Designing a nanobody against a Prevotellaceae nucleic acid-binding protein

The target was a nucleic acid-binding protein from Prevotellaceae, possibly one domain of it: MSYLEQFKIDLKRLAEGDNVLEYDLDDAYFEAIGAPVVRRGKLRCTLDIHCVGSLFDINFHTKGSVVIPCDICLDDMEQAVDTRDHLTAKLGEGSSDDDNLVFIAENEGILDVAWYIYEFIELSIPLRHVHAPGKCNPAMMKVLEEHSAARSGVGDGDKAVDSRWEALSKIKITE

The starting nanobody, numbered sequentially along its chain: QVQLQESGGGLVQPGGSLRLSCAASGTLSSHGLMGWYRQAPGKERELVASINRRGRTYYAESVEGRFTISRDNVKNTLYLQMNSLKPEDTAMYYCRDPYSDSWGQGTQVTVSS

A model of the two together, with the target as the first chain:
Amino acid sequence: MSYLEQFKIDLKRLAEGDNVLEYDLDDAYFEAIGAPVVRRGKLRCTLDIHCVGSLFDINFHTKGSVVIPCDICLDDMEQAVDTRDHLTAKLGEGSSDDDNLVFIAENEGILDVAWYIYEFIELSIPLRHVHAPGKCNPAMMKVLEEHSAARSGVGDGDKAVDSRWEALSKIKITE
Amino acid sequence: QVQLQESGGGLVQPGGSLRLSCAASGTLSSHGLMGWYRQAPGKERELVASINRRGRTYYAESVEGRFTISRDNVKNTLYLQMNSLKPEDTAMYYCRDPYSDSWGQGTQVTVSS
């Protein structure tokens, strides 16, 4: 059974009322889904699923930490995660503009939660994440100053900056 | 279930540009995480760019600064603007909706003189 099969929930096999599923998430999880931004961590995700007929109210509680680059020095930092998220699944045909409502064909009955869990983790990360004052890697700060000094006054472009800073962090890892 | 259709590929000279489009024939997860992947002959499929629910983007190191992912939520369409194309960008390009585990059929990009 592949690693990701555990995240495929057969909704038709759930009990009426409350169901609980638990997942340990580690670096293998992030690698298996091909995670684009948050690529390392150790977390526990608990799904509390309340089933009434063909309707499933799913509450996610994901707690742990991830490893992401500091937005200033690009060296790795541990980011705590403790997030609660919700999804409603309904067996049957339909569509909705509500991002938190999904329809699952009755003949399939399978809800794959791997990417919902990942996106909830990614969305929980502060837009700006940095080491405590004075805790940035001095060697990385020096490399950063040498490569980006000419960019003073540039717009933030925060989304693209995260990707570029990750690439720069691979240049130098020790001092 | 979603059927995805990529378009916009073709033959282009080095330094050229292409804009790829990914349209859906069903309910697209236009508000969630989506991505562009590519597969060169003999290589594994790799993530090129992604865009999440808040519009936060990620780019593979090999394309950063040259490619731009974007999404039109009204048209339910995902785009990849590829500038300054290099021969190593030659590959079959796929869009993906990971929430429905859907892939498109792909569109070929060939960069050669």
């Amino acid at each position: 059974m592949s690693y990701l099969e555990q995240f495929k929930i057969d909704l038709k096999r759930l009990a009426e009322g409350d169901n609980v599923l638990e997942y340990d998430l580690d670096d293998a999880y992030f690698e298996a889904i091909g995670a684009p931004v948050v690529r390392r961590g150790k977390l526990r995700c608990t799904l509390d699923i309340h089933c009434v007929g063909s309707l499933f109210d799913i509450n996610f509680h994901t707690k742990g930490s991830v490893v992401i680059p500091c937005d200033i020095c690009l060296d790795d930092m541990e980011q705590a995660v403790d997030t609660r998220d919700h999804l409603t699944a309904k067996l049957g045909e339909g569509s909705s503009d509500d991002d938190n409502l999904v329809f699952i064909a009755e003949n399939e009955g399978i809800l794959d939660v791997a990417w919902y869990i990942y996106e909830f983790i990614e969305l929980s990360i502060p837009l700006r994440h940095v080491h405590a004052p004075g805790k940035c890697n001095p060697a990385m700060m020096k490399v950063l100053e040498e490569h980006s000094a000419a960019r003073s006054g540039v717009g933030d472009g925060d989304k693209a900056v995260d990707s570029r800073w990750e690439a720069l962090s691979k240049i130098k890892i020790t001092e | 279930q979603v059927q995805l259709q990529e378009s916009g590929g073709g033959l282009v000279q080095p330094g050229g540009s292409l804009r790829l489009s990914c349209a859906a024939s069903g309910t697209l997860s236009s508000h969630g995480l989506m991505g562009w992947y590519r597969q060169a002959p003999g290589k594994e499929r790799e993530l090129v760019a992604s865009i999440n629910r808040r519009g936060r983007t990620y780019y593979a190191e090999s394309v950063e600064g040259r490619f731009t992912i974007s999404r039109d939520n009204v048209k339910n369409t995902l785009y990849l603007q590829m500038n300054s194309l290099k021969p190593e960008d030659t590959a079959m390009y796929y869009c993906r909706d990971p929430y429905s585990d859907s892939w498109g059929q792909g569109t070929q990009v060939t960069v050669s003189s």

All structures and binding effects here were computed rather than measured, and would need experiments to confirm them.

Mutant 1. The binder's His31, in CDR1, was changed to Lys, and predicted binding was stronger than for the starting design. Histidine had packed against the target's Asp99 and hydrogen-bonded to it. Lysine kept only the packing, while the pose shifted and the binder's Leu33 gained contact with target Glu119. A more dependable positive charge may have suited this acidic loop. This mutant became the incumbent, the design to beat.

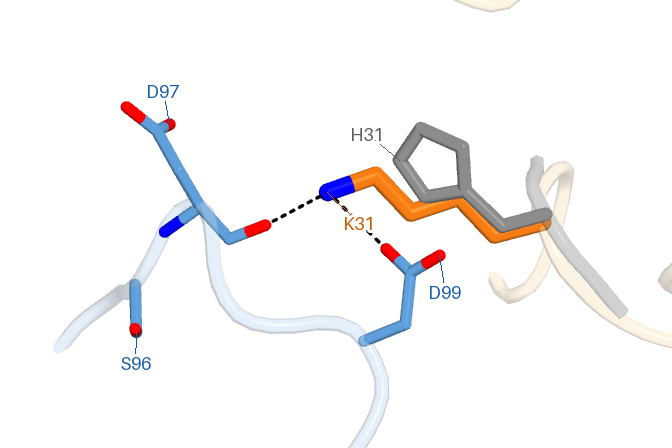
His31 to Lys near target Ser96, Asp97 and Asp99, with the old side chain gray, the new one orange and target residues blue. These views use one predicted model apiece and draw its polar contacts as dashes; only those that persist from model to model count as bonds in the text.

Mutant 2. Thr57 to Asp and Tyr59 to Phe in CDR2, with Tyr99 to Glu in CDR3, scored far below the incumbent. No reliable complex was predicted. Only Tyr99 had made steady contacts, resting on the target's helical Trp115, Tyr116 and Glu119 and hydrogen-bonding to the last. A carboxylate among aromatic rings and beside another acid was a plausible culprit, though it was not tested alone.

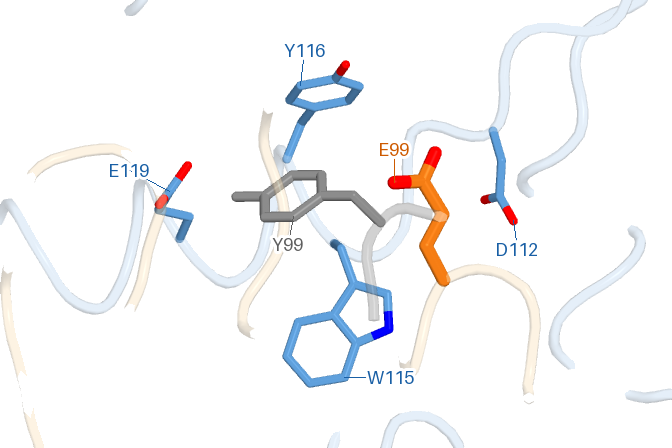
Tyr99 to Glu, with target Asp112, Trp115, Tyr116 and Glu119.

Mutant 3. With Leu33 to Ile in CDR1, plus Tyr99 to Leu and Ser100 to Arg in CDR3, the nanobody was expected to be a stronger binder. Ile33 preserved leucine's packing on target Trp115, Tyr118 and Glu119, and its backbone hydrogen bond to Glu119. Leu99 stayed on Trp115 and Tyr116 but gave up Glu119, while neither residue at position 100 had a steady partner. Aliphatic side chains seemed to suit this aromatic surface, although credit could not yet be divided. All three changes were carried forward.

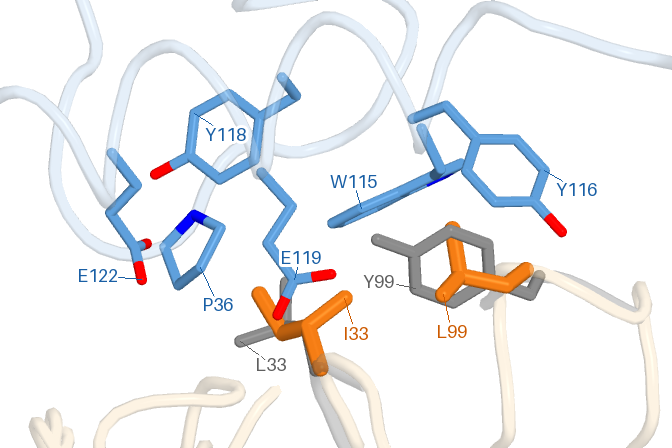
Leu33 to Ile and Tyr99 to Leu, with target Trp115, Tyr116, Tyr118 and Glu119.

Mutant 4. Predicted binding was far weaker after Leu28 to Trp, Gly32 to Thr and Arg56 to Ser. Leu28 had rested on target Ser95, Gly32 had grazed Glu119, and Arg56 had hydrogen-bonded to the backbone of Glu122, Ile125 and Pro126. Added bulk in CDR1 might have disturbed the fit, but with no trustworthy pose to inspect, the cause remained open.

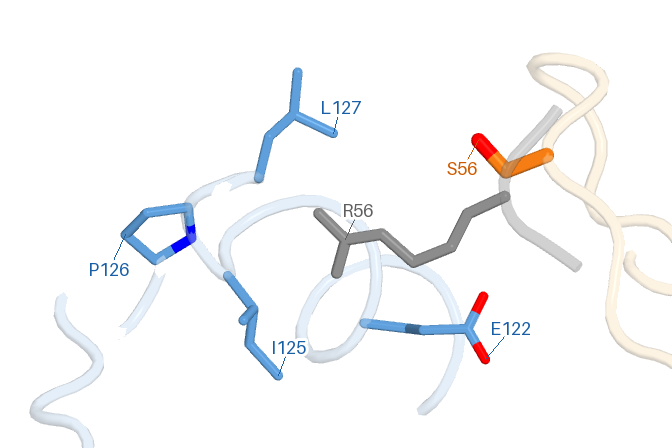
Arg56 to Ser, with target Glu122, Ile125, Pro126 and Leu127.

Mutant 5. Changing Leu99 back to Tyr, on its own, scored far below the incumbent. Tyrosine still packed on target Trp115 and Tyr116 and even recovered its hydrogen bond to Glu119. The pose shifted, and the binder's Lys31 gained a bond to the backbone of target Ser96. Extra hydrogen bonds thus did not guarantee a better prediction. I inferred that the compact leucine fitted this patch better in this background.

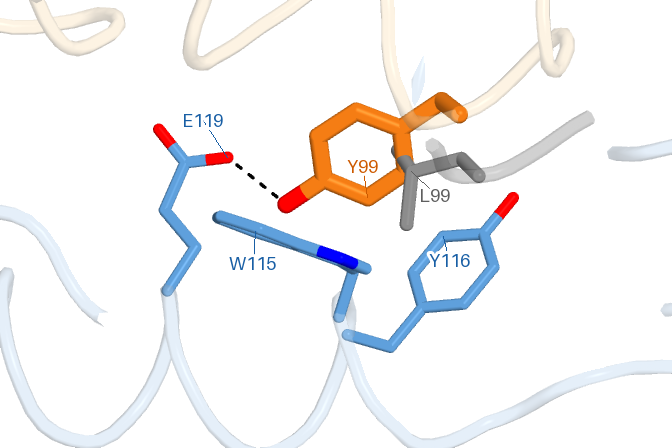
Leu99 to Tyr, with target Trp115, Tyr116 and Glu119.

Mutant 6. Thr27 to Val, Tyr58 to Asn and Pro98 to Leu together gave weaker predicted binding. Tyr58, in CDR2, had covered target Pro36 and Val37 and hydrogen-bonded to Arg39. Asparagine kept Val37 and bonded to the Pro36 backbone, but lost Arg39. Position 27 lost a faint contact with target Ser95, and although Leu98 stayed on Trp115, the binder's Ile33 came off that ring. Either the smaller residue at 58 or the disturbance around Trp115 could have been responsible.

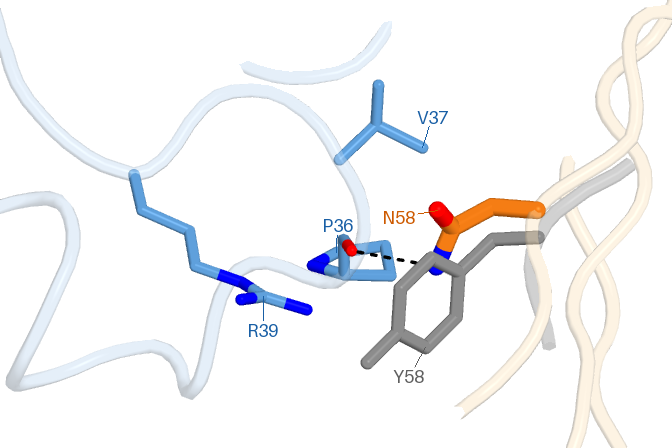
Tyr58 to Asn, with target Pro36, Val37 and Arg39.

Mutant 7. The combination of Gly32 to Arg, Ile33 to Leu and Ser50 to Lys was expected to be a much weaker binder. No convincing bound arrangement emerged. Leucine had already been accommodated at position 33, so suspicion fell on the two long, charged side chains. They replaced a glycine at the edge of target Glu119 and a small CDR2 serine against Pro36, where there may have been little room.

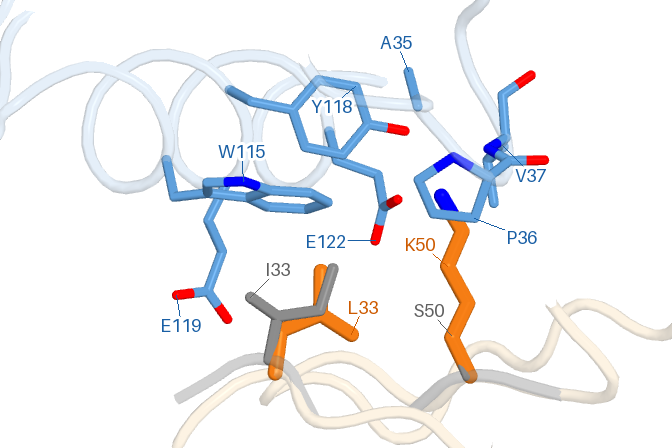
Ile33 to Leu and Ser50 to Lys, with the mutant laid onto the earlier design's pose, near target Pro36, Trp115, Tyr118 and Glu119.

Mutant 8. Arg54 to Gln, Arg56 to Thr and Leu99 to Met scored well below the incumbent, a large drop. In CDR2, Gln54 still packed on target Leu123 but lost arginine's bond to its backbone, and Thr56 made no steady contact. Met99 kept Trp115 and Tyr116 and extended to Glu119. New contacts from the binder's Lys31, Asn52 and Arg53 did not compensate. The lost bond at 54 or the longer side chain at 99 might have mattered, but neither was isolated.

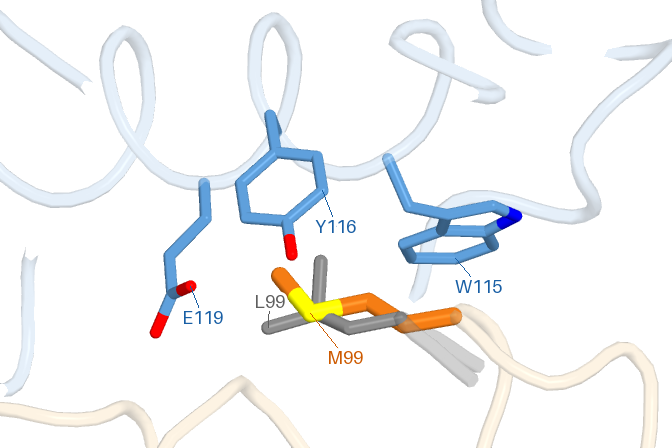
Leu99 to Met, with target Trp115, Tyr116 and Glu119.

Mutant 9. Three CDR1 changes, Leu28 to Arg, Gly32 to Lys and Ile33 to Ser, weakened predicted binding. Neither new basic residue found a steady partner. Ser33 touched target Trp115 and hydrogen-bonded to Glu119, but no longer packed on Tyr118 or Glu119. In the shifted pose, the binder's Lys31 left target Asp99 and its Tyr58 lost the bond to Arg39. Serine was probably too small and polar to replace isoleucine's hydrophobic surface.

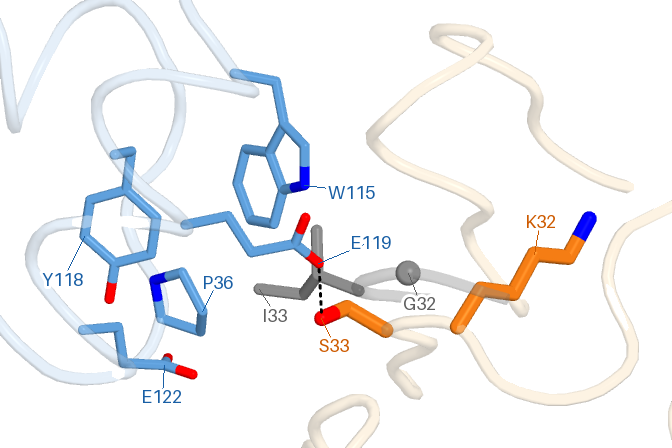
Ile33 to Ser and Gly32 to Lys, with target Trp115, Tyr118 and Glu119.

Mutant 10. Ile33 to Pro alone scored below the incumbent. Proline retained packing on target Trp115 and Glu119 but lost Tyr118 and the backbone hydrogen bond to Glu119, consistent with its lack of an amide hydrogen. The effect spread to CDR2, where Ser50 and Tyr58 left target Pro36 and Tyr58 lost Arg39. Position 33 therefore appeared to help seat the neighbouring loop as well.

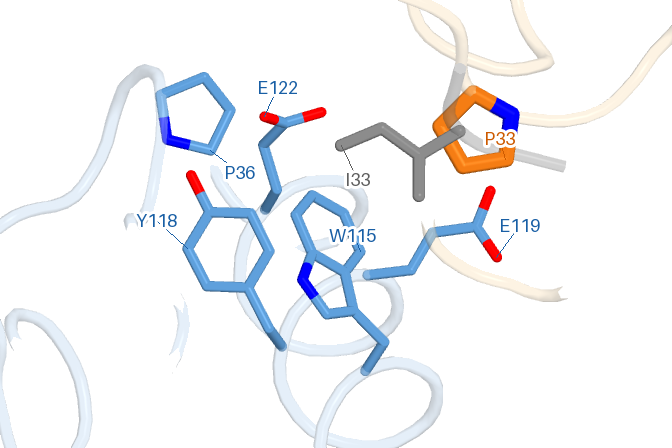
Ile33 to Pro, with target Pro36, Trp115, Tyr118 and Glu119.

Mutant 11. Ser29 to Ala left predicted binding essentially unchanged. Neither residue held a steady contact from this CDR1 position, so the hydroxyl apparently contributed little. The binder's Arg53 gained packing on target Glu119 without evident benefit, and the incumbent stayed.

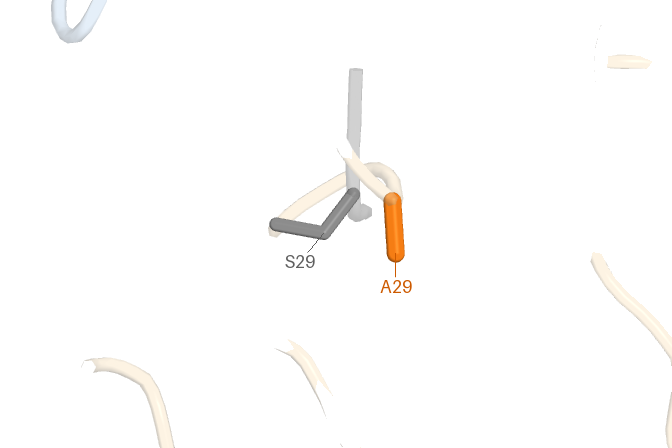
Ser29 to Ala, with no target residue close enough to be drawn.

Mutant 12. Arg96 to Ile, at the base of CDR3, made for a far weaker predicted binder. The arginine had only brushed the target's Ile33 and Trp115, yet without it no dependable pose was found. Such light contacts did not explain the loss. Arginine may have supported the shape of CDR3, or supplied useful charge opposite an acidic target.

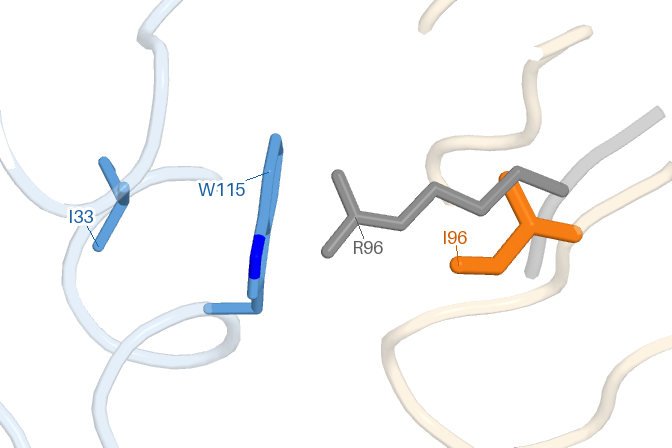
Arg96 to Ile, with the target's Ile33 and Trp115.

Mutant 13. Leu28 to Ile, Gly32 to Pro and Arg96 to Thr scored far below the incumbent. Pro32 gained packing on target Trp115 and Tyr116, but Ile28 and Thr96 had no steady contacts. The pose moved, and although the binder's Arg53 found new partners, its Ile33 lost Tyr118 and the backbone bond to Glu119, and Lys31 left Asp99. Proline might have distorted CDR1, though replacing Arg96 had already been very costly by itself.

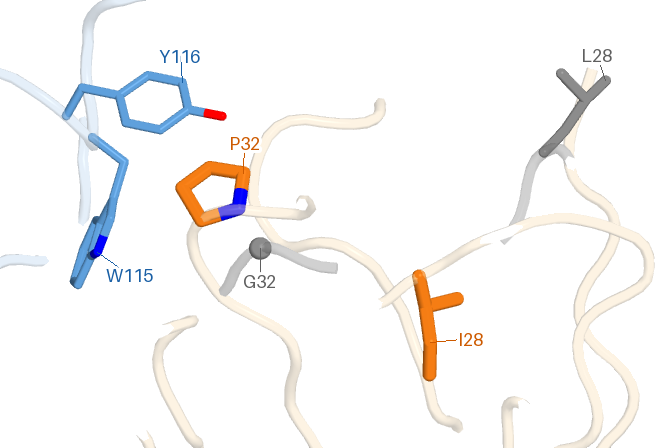
Gly32 to Pro and Leu28 to Ile, with the old binder laid onto the new pose, near target Trp115 and Tyr116.

Mutant 14. Leu28 to Thr, Ser29 to Ala and Arg56 to Asp strengthened predicted binding. Thr28 traded packing on target Ser95 for glancing contacts with Ser95, Ser96 and Asp97, and Ala29 grazed Asp99. Asp56 gave up arginine's backbone bonds to Glu122, Ile125 and Pro126 and its packing on Ile125, merely brushing Leu127. Those bonds were evidently dispensable, and the contacts did not explain the gain. An acid might have suited nearby target Lys172, but no salt bridge was seen. This mutant became the incumbent.

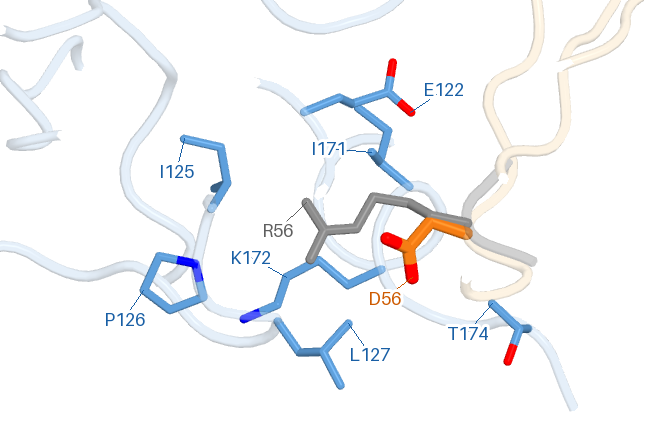
Arg56 to Asp, with target Glu122, Ile125, Pro126, Leu127 and Lys172.

Mutant 15. After Ile33 to Val, Gly55 to Val and Thr57 to Val, predicted binding was much weaker. The shorter Val33 kept target Trp115 and Glu119, including the backbone bond, but missed Tyr118. Val55 made no steady contact, and Val57 only skimmed target Ile171 and Lys172. As the pose shifted, the binder's Tyr58 left Pro36, and its Arg53 exchanged a bond to target Asn100 for a salt bridge with Asp99. Reduced reach at 33 or strain from replacing the CDR2 glycine could each have contributed.

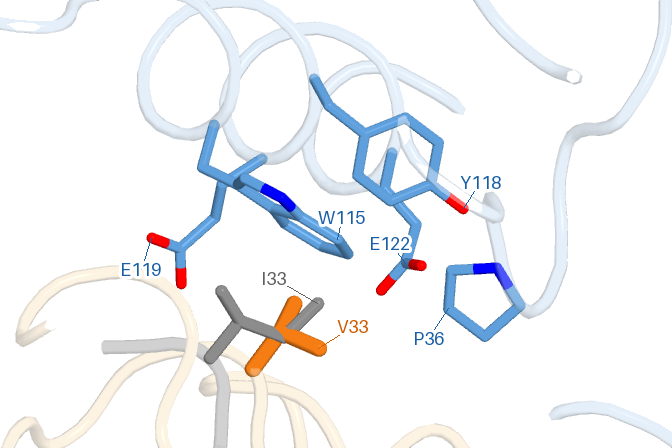
Ile33 to Val, with target Trp115, Tyr118 and Glu119.

Mutant 16. Returning Thr28 to Leu scored about level with the incumbent, which was retained. Threonine had lightly touched target Ser95, Ser96 and Asp97, and leucine touched only Asp97. Since Ser29 to Ala had also been neutral alone, Asp56 became the likeliest source of mutant 14's gain, although it was never tested singly.

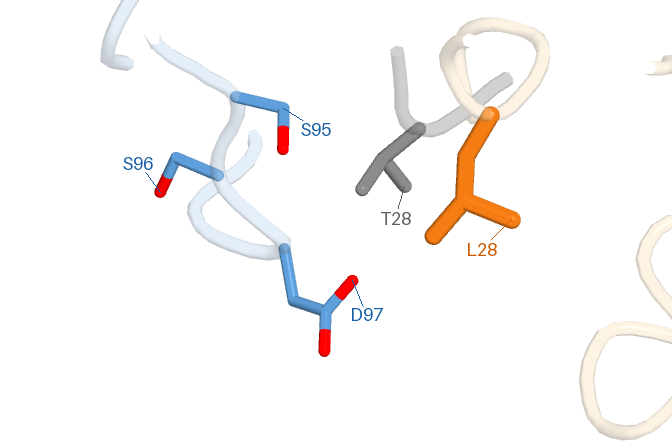
Thr28 to Leu, with target Ser95, Ser96 and Asp97.

Mutant 17. With Asp56 to Asn, Tyr58 to Asp and Arg96 to Asn, the nanobody was expected to be a weaker binder. Asn56 brushed target Leu127 just as aspartate had. Asp58 kept Val37 but lost Pro36 and the bond to Arg39, despite its complementary charge. Asn96 lost the packing that arginine had by then made on Trp115, and the binder's Arg53 lost target Asn100. The result fitted earlier losses at 58 and 96 without separating them.

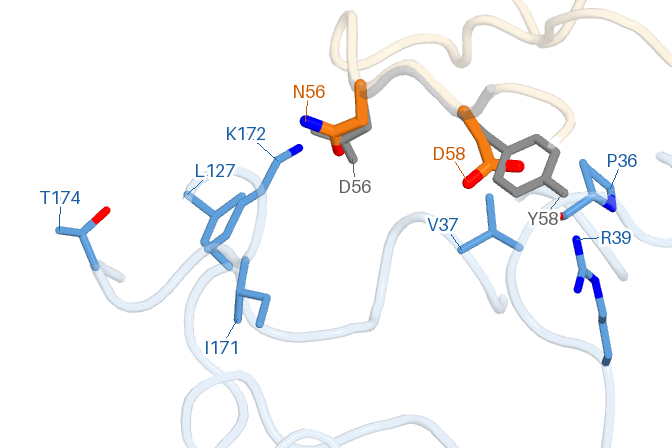
Tyr58 to Asp and Asp56 to Asn, with target Pro36, Val37, Arg39 and Leu127.

The best design was mutant 14, which scored far above the start and had a confidently predicted interface. It carried Thr28, Ala29, Lys31, Ile33, Asp56, Leu99 and Arg100: QVQLQESGGGLVQPGGSLRLSCAASGTTASKGIMGWYRQAPGKERELVASINRRGDTYYAESVEGRFTISRDNVKNTLYLQMNSLKPEDTAMYYCRDPLRDSWGQGTQVTVSS

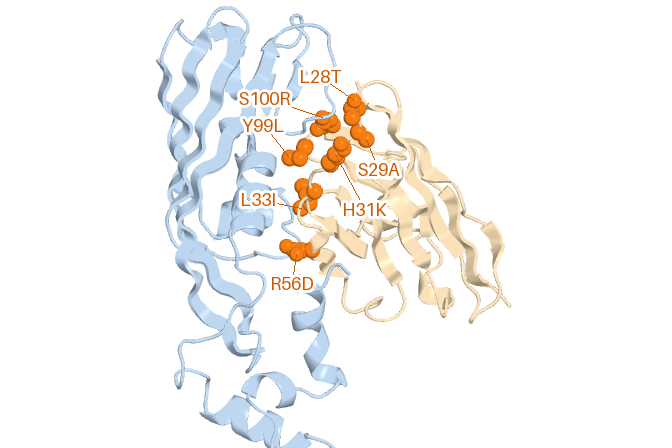
The whole final complex, with the target pale blue, the binder pale orange and side chains that differ from the start as orange spheres.

What did this target want? The predictions favored compact hydrophobic side chains against its helix. The binder's Ile33 spanned target Trp115, Tyr118 and Glu119 while making a backbone bond to Glu119, Leu99 covered Trp115 and Tyr116, and Pro98 and Arg96 added packing on Trp115. Positive charge appeared to suit the target's acidic loop, where the binder's Lys31 contacted Asp99 and its Arg100 ended up in a salt bridge with it.

The best models also kept the binder's Tyr58 across target Pro36, Val37 and Arg39, with Ser50 and framework Leu47 against Pro36. Long or polar CDR2 side chains held the rest: Asn52 bonded to target Glu122, Arg53 to Asn100 and Glu119, and Arg54 to the backbone of Leu123 and Ile125. Binder positions 28 and 29 tolerated the modest changes tested singly, and position 56 did not need arginine.

The clearest things to avoid, each predicted to weaken binding on its own, were Pro33, Ile96 and Tyr99 in the binder. Smaller residues at 33 or 58, an acid at 99 and any replacement of Gly32 also fared poorly, but only alongside other changes. Overall, the predictions favored a close fit on the target's aromatic helix over simply adding hydrogen bonds.